# A nanobody against RsfS, substitution by substitution

The target was the ribosomal silencing factor RsfS from Micrococcaceae: MGAHADSIALVHAAALAASEKKAENQVALDVADRLGVTDAFLIVSGSSEPQVNAIVDEIQAKLLEKFDLRPVRREGFGMGRWVLLDYGDVVVHVQHQEDRVFYALERLWADCPVIDLPTEVAQEQH

The starting binder was a nanobody (VHH): QLQLQESGPGLVKPSETLSLTCTVSGGSEVDKDAAYGWIRQPPGKGLEWIGHISQSGLTSYNPSLENRVTISVDTSKNQFSLKLSSVTAADTAVYYCARHQFYILNGRLEFFLYRGQGTLVTVSS

Co-folded model of the target and the binder:
């Protein structure tokens, strides 16, 4: 039970990519036991719409480069408010900070275990 | 087309309880993983998350408010509510309700997010 190691590696790579664009408040959640069809969420935020779009672009570029993976679907792309990148086992949520506060998505899933993020990501978020 | 509408008194006296209802209309009633939330924005300040309640009744509250806040859901009326006790002028804000839901469709996880238009509540003598 729990998220597979491949999904955790994908989460880590996405988080590092988001950090390259100064993403804030990065949280990764192990949702495998609750959902089954998805192993993990990565939730990150940007302080402006252009920054949200830049984070989305960097995540997609890094995951293509490192894993040859493209999202199976995208929602909200280009608007810079709440972009969902669905990689199957991992779903990445990139939110404008206002929408991050309003919907508080991570609190809805607060009963799920947190996936530890790489040290480089954690140092930039303090 | 699902809609959320806040209702309740626009004026509440200090030390009393602020009570708001959010009515959900026009949508599916049978969503197993919906969550219902309350958010507020005091004048000239940023948004502050108040709390959520799941369809099953599990609550999560902002720690700064948890001693005073109760969120409940009445699925038979398609309503959920906020009670905030012992209010002061600092509780004056525009209050919003929100609904977050997900479900699995064709092996894929789907998300839907809905928000009310907001209602001003003033705490004043």
């Amino acid at each position: 039970m729990g998220a597979h190691a491949d999904s955790i590696a994908l989460v880590h790579a996405a988080a590092l990519a988001a950090s390259e664009k100064k993403a804030e408040n990065q949280v990764a959640l192990d949702v495998a036991d609750r959902l089954g069809v998805t192993d993990a969420f990565l939730i990150v935020s940007g302080s402006s719409e252009p920054q949200v779009n830049a984070i989305v672009d960097e995540i997609q570029a890094k995951l293509l480069e490192k894993f040859d993976l493209r999202p199976v679907r995208r929602e909200g792309f280009g608007m810079g408010r709440w972009v969902l990148l669905d990689y199957g086992d991992v779903v990445v949520h990139v939110q404008h900070q206002e929408d991050r506060v309003f919907y508080a998505l991570e609190r809805l899933w607060a009963d799920c275990p947190v996936i530890d993020l790489p040290t480089e990501v954690a140092q930039e978020q303090h | 087309q699902l809609q959320l509408q806040e209702s309740g008194p626009g004026l509440v006296k200090p030390s009393e309880t602020l009570s708001l209802t959010c009515t959900v209309s026009g949508g599916s009633e049978v969503d197993k993983d919906a969550a219902y939330g309350w958010i507020r924005q005091p004048p000239g300040k940023g948004l502050e998350w108040i709390g959520h309640i799941s369809q099953s009744g599990l609550t999560s509250y902002n720690p700064s408010l948890e001693n005073r806040v109760t969120i409940s859901v009445d699925t038979s009326k398609n309503q959920f509510s906020l009670k905030l006790s012992s209010v002061t002028a600092a509780d004056t804000a525009v209050y919003y309700c929100a609904r977050h839901q997900f479900y699995i469709l064709n092996g894929r996880l789907e998300f839907f997010l809905y928000r009310g238009q907001g209602t001003l509540v003033t705490v004043s003598s």

Every structure and outcome here came from computation, and none was measured. Residues are numbered sequentially along each chain, not by an antibody scheme.

The site combined strands and helices. The target's strands presented F41, W82, L84 and H93, along with the oppositely charged R73 and E75, to the binder's third hypervariable loop, CDR3. In the helical part, target Y103, L108 and W109 also met CDR3, while target F102 and R107 lay against the nanobody's framework.

## Trial 1: F102L, L109N, F111Q and Y114I

The CDR3 substitutions F102L, L109N, F111Q and Y114I together ranked worse than the start. Binder F102 had rested on target W109, L109 on target L35 and F41, and F111 on target F41, L84 and H93, while Y114 grazed target Y103. The variant could not be placed reliably. Putting polar amides against hydrophobic residues was a plausible cause, though no substitution was isolated.

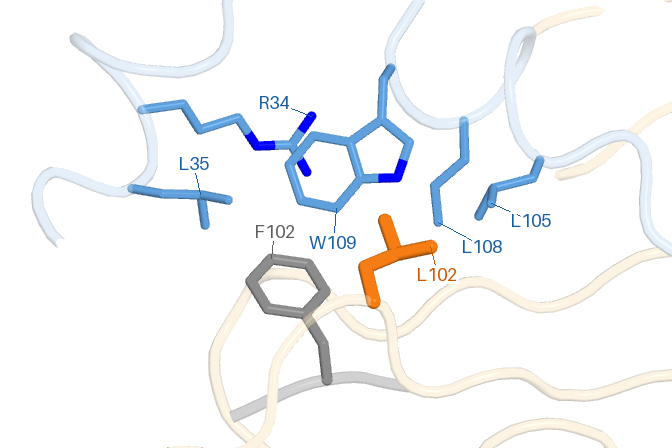
F102L, laid onto the earlier pose, with the old side chain gray, the new one orange, and target R34, L35, L105, L108 and W109 blue. Here and below, any dashes link polar atoms that lie close in one sampled model; the text goes by what most predictions agree on, which may be fewer bonds.

## Trial 2: E110H

E110H, in CDR3, was expected to enhance affinity and was carried forward. The glutamate had formed a salt bridge with target R73 but sat near the like charge of target E75. Histidine leaned on R73 and hydrogen-bonded to E75, and binder H52 gained contact with target L108. A mostly neutral side chain probably suited this mixed pair of charges better than an acid did.

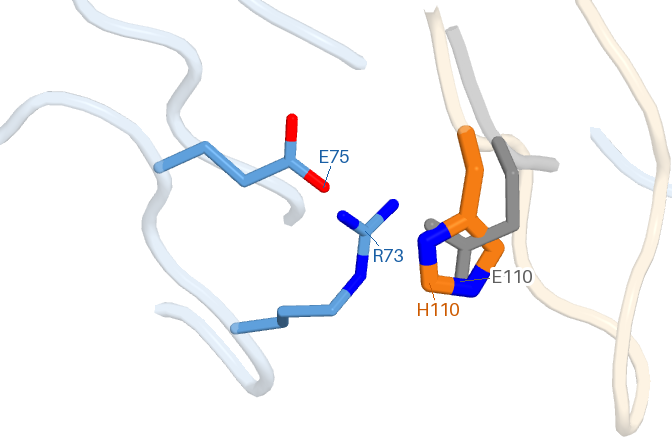
E110H with target R73 and E75.

## Trial 3: H100Q and L113G

H100Q and L113G, both in CDR3, ranked far better and joined the best design so far. Like histidine, Q100 hydrogen-bonded to the backbone of target Y103 and lay against Y103 and L108. Glycine gave up most of the leucine's contact with target W82 and Y103. However, binder F111 now reached W82, and backbone hydrogen bonds appeared from F111 to target E75 and from binder Y114 to target Y103. Removing the leucine may have let the loop settle closer, but the two substitutions were not separated.

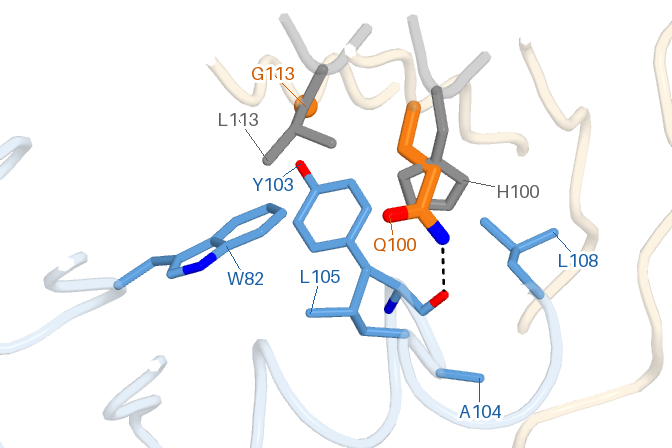
H100Q and L113G with target W82, Y103, A104, L105 and L108.

## Trial 4: A35L

A35L, in CDR1, was predicted to destabilize the complex and was dropped. Alanine had touched target L108. Leucine also reached target R107, and binder F102 gained contact with L108. In exchange, binder W49 and H52 lost target A104 and L108 respectively, and F111 lost its backbone bond to target E75. The extra bulk seemed to disturb the surrounding fit.

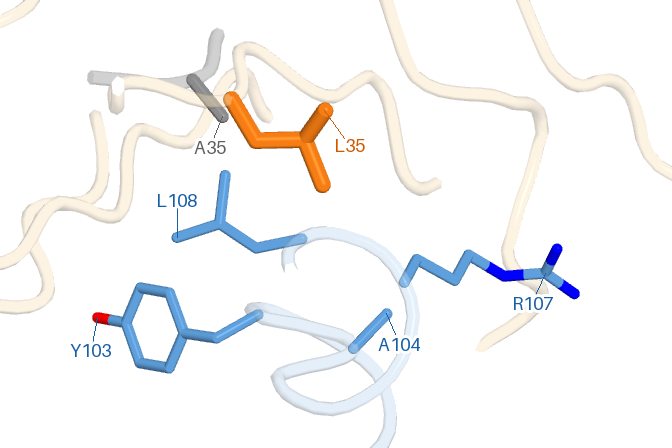
A35L with target Y103, A104, R107 and L108.

## Trial 5: D33Y, L105I, G107D and F112K

D33Y in CDR1, with L105I, G107D and F112K in CDR3, was predicted to be advantageous, and all four were kept. The contacts did not explain why. D33Y removed a salt bridge with target R34, binder position 107 still only brushed target V37, and positions 105 and 112 had no lasting contact before or after.

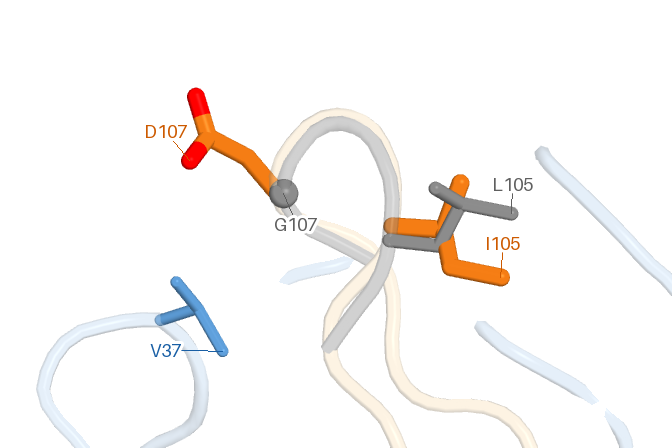
G107D and L105I with target V37.

## Trial 6: A35V

A35V was expected to reduce affinity, so alanine stayed. Valine met target L108 as alanine had, but the backbone bond from binder F111 to target E75 disappeared again. Together with the leucine result, this suggested little spare room at position 35.

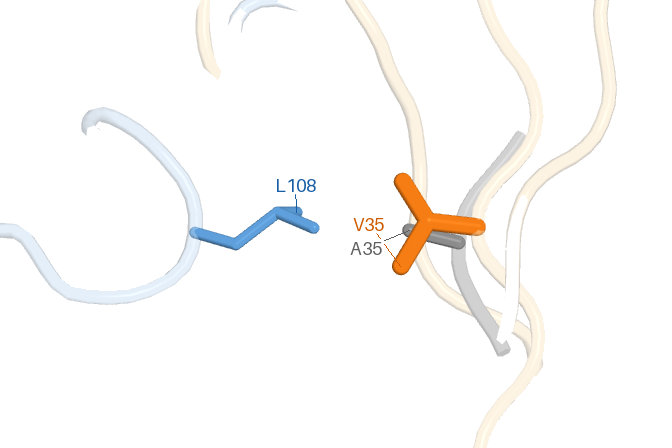
A35V with target L108.

## Trial 7: A98G, R99G, F111W and Y114N

The CDR3 set A98G, R99G, F111W and Y114N ranked far worse than the best design so far. Binder A98 had contacted target F102 and Y103, R99 and Y114 had skimmed Y103, and F111 had nestled among target F41, W82, L84, H93 and L105. The variant adopted a different pose in which none of the four positions held a steady contact. Tryptophan may have been too large, or the glycines may have loosened the loop's base.

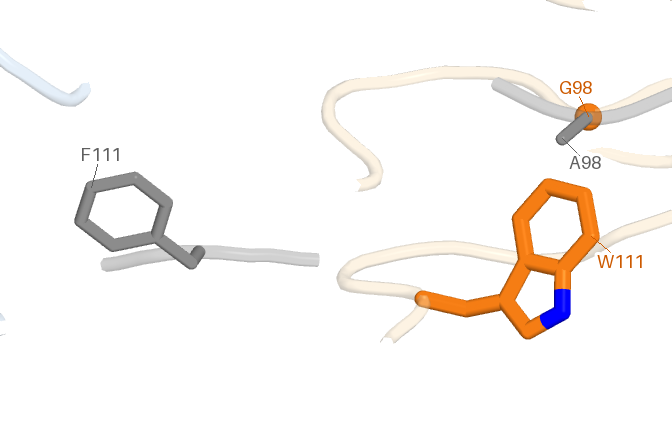
F111W and A98G, with the old binder laid onto the new pose.

## Trial 8: Q100R and H110E

Q100R with H110E was predicted to be severely damaging, and neither was kept. Arginine preserved glutamine's contacts with target Y103 and L108. Glutamate gave up histidine's hydrogen bonds, by then to both target R73 and E75, and returned a negative charge beside E75. Binder H52 also lost target L108, A98 lost target F102, and F111 lost its backbone bond to E75.

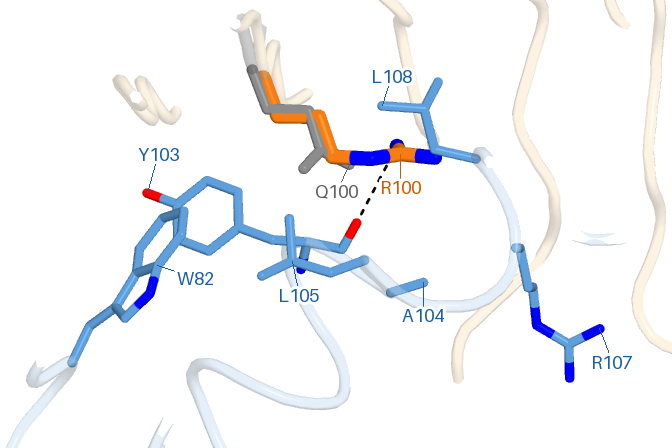
Q100R with target W82, Y103, A104, L105, R107 and L108.

## Trial 9: H110E

H110E alone ranked worse, and histidine remained. Hydrogen bonds to target R73 and E75 again gave way to a likely repulsion from E75, and binder F111 lost its backbone bond. The setback was smaller than in trial 8, which suggested that Q100R had added a cost there despite keeping its own contacts.

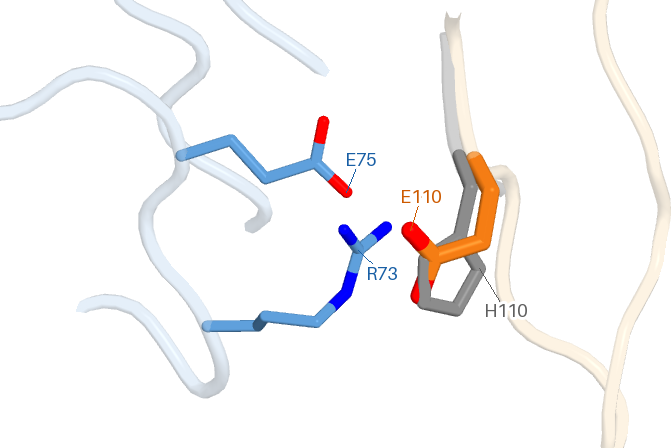
H110E with target R73 and E75.

## Trial 10: D107G and H110E

Restoring two starting residues through D107G and H110E was expected to reduce affinity, and the pair was discarded. Binder position 107 only grazed target V37 either way, while E110 repeated the contact changes of trial 9. The glutamate seemed sufficient to account for the result.

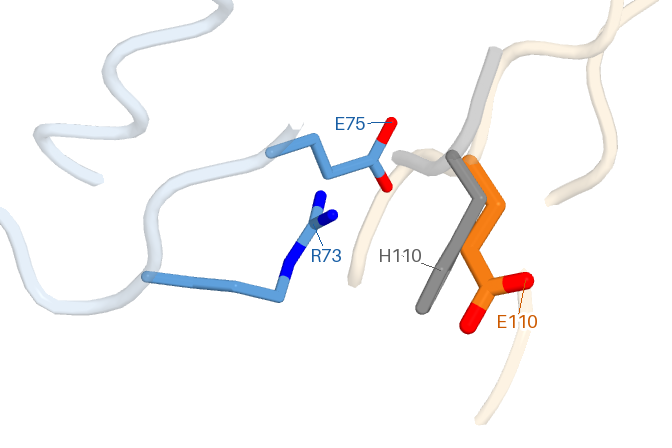
H110E beside target R73 and E75.

## Trial 11: G113E

G113E was predicted to destabilize the complex greatly, so glycine was retained. It had lightly touched target W82 and Y103, and the variant gave no dependable pose to inspect. Since leucine at this position had also belonged to a lower-ranked design, the loop probably fitted best without a side chain here. Burying a charge against aromatic rings would have added a further penalty.

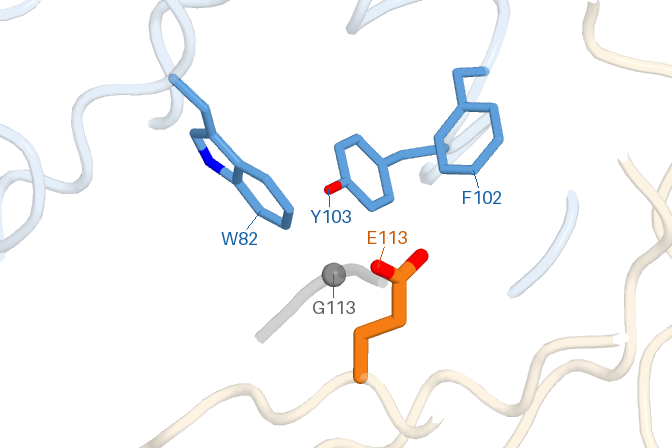
G113E with target W82, F102 and Y103.

## Trial 12: L109Q and F111Y

L109Q and F111Y together ranked worse and were not adopted. Glutamine kept target F41 and the backbone bond to R73, and it hydrogen-bonded to target T38, but it lost target L35. Tyrosine retained phenylalanine's partners except target F41. Elsewhere, binder R108 gained contact with target R73, and A35 lost target L108. The added polarity apparently did not repay the lost hydrophobic packing, though either substitution could have been responsible.

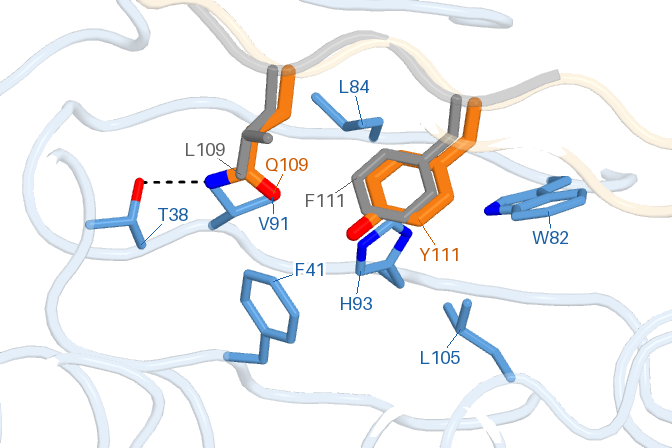
F111Y and L109Q with target T38, F41, W82, L84, V91, H93 and L105.

## Trial 13: L58K and S60D

L58K and S60D, in CDR2, were predicted to stabilize the complex and entered the best design so far. Neither original residue had engaged the target steadily, and K58 did not either. D60, however, formed a salt bridge with target R107. That charge pair was the likelier source of the gain, although S60D was not tried alone.

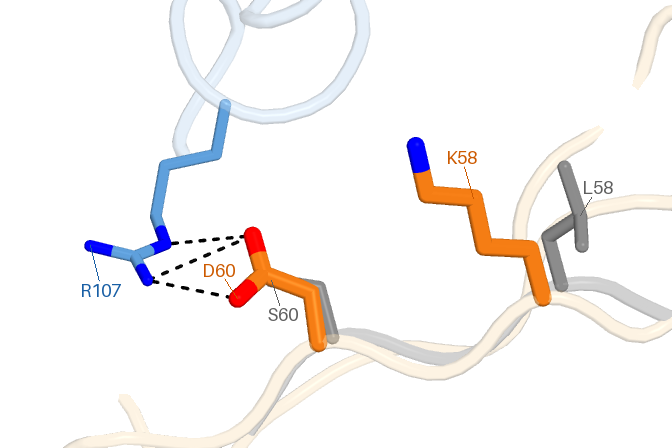
S60D and L58K with target R107.

## Trial 14: A35L, Y36S, H110E and G113D

A35L and Y36S in CDR1, with H110E and G113D in CDR3, ranked far worse and were rejected. No trustworthy pose emerged. Previously, binder A35 had met target L108, H110 had hydrogen-bonded to target R73, and G113 had skimmed target W82 and Y103, while Y36 had no steady partner. A35L and H110E had each ranked worse alone, and G113D resembled G113E, so several causes were plausible.

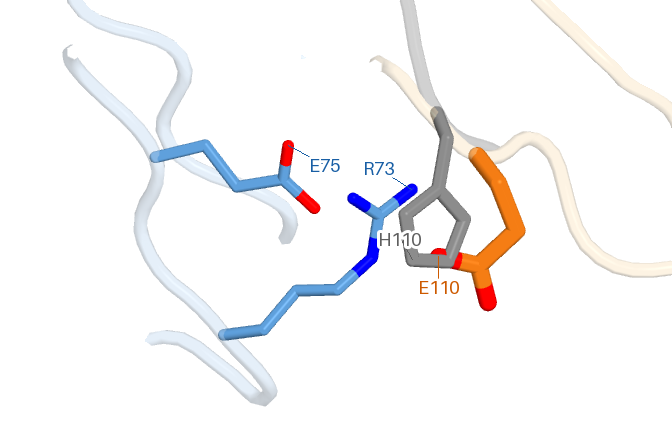
H110E near target R73 and E75.

## Trial 15: S56N

S56N, in CDR2, was predicted to be tolerated, ranking about the same, and serine stayed. Neither small polar side chain made lasting contact with the target, which probably explained the indifference.

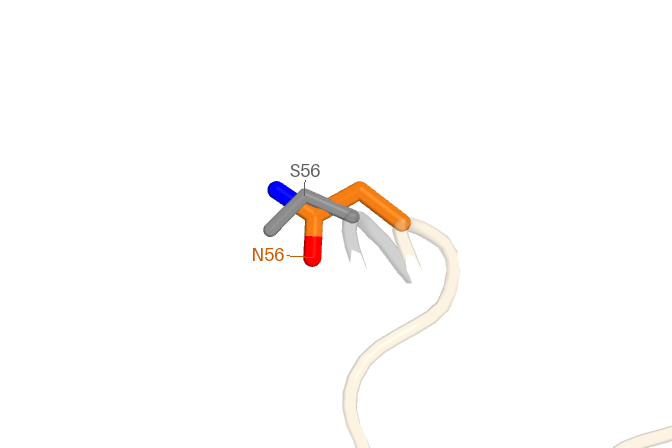
The binder's S56N substitution in close-up.

## The final design

The overall best design came from trial 13: QLQLQESGPGLVKPSETLSLTCTVSGGSEVDKYAAYGWIRQPPGKGLEWIGHISQSGKTDYNPSLENRVTISVDTSKNQFSLKLSSVTAADTAVYYCARQQFYIINDRLHFKGYRGQGTLVTVSS

It carried D33Y, L58K, S60D, H100Q, L105I, G107D, E110H, F112K and L113G. It ranked far better than the start, and its interface was predicted with confidence.

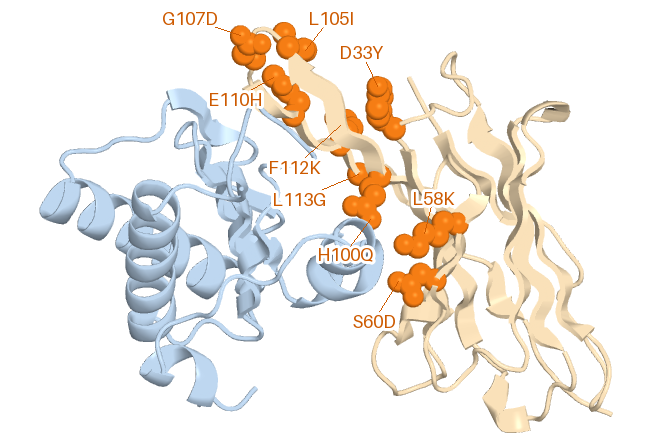
The whole final complex, with the target pale blue, the binder pale orange and side chains that differ from the start as orange spheres.

## What this target wants from a binder

The predictions favored a hydrophobic CDR3 core, with binder L109 against target L35, T38 and F41, F111 among target F41, W82, L84, H93, L105 and W109, and binder F102 against target L35 and W109. Backbone hydrogen bonds from binder positions 109, 111 and 114 tied the loop to target R73, E75 and Y103. Framework residues I39, L47, Y96 and R115 surrounded target F102, though they were never varied.

Around that core, the predictions preferred histidine at binder position 110, facing target R73 and E75, and a small alanine at 35, against target L108. They also favored glycine at 113, a hydrogen-bonding glutamine at 100 and an aspartate at 60 facing target R107, although each arrived in a paired substitution.

The changes predicted to be worth avoiding were acids at binder positions 110 and 113, and extra bulk at 35. With less certainty, since they came only in combinations, so were arginine at 100 and more polar or larger replacements for L109 and F111.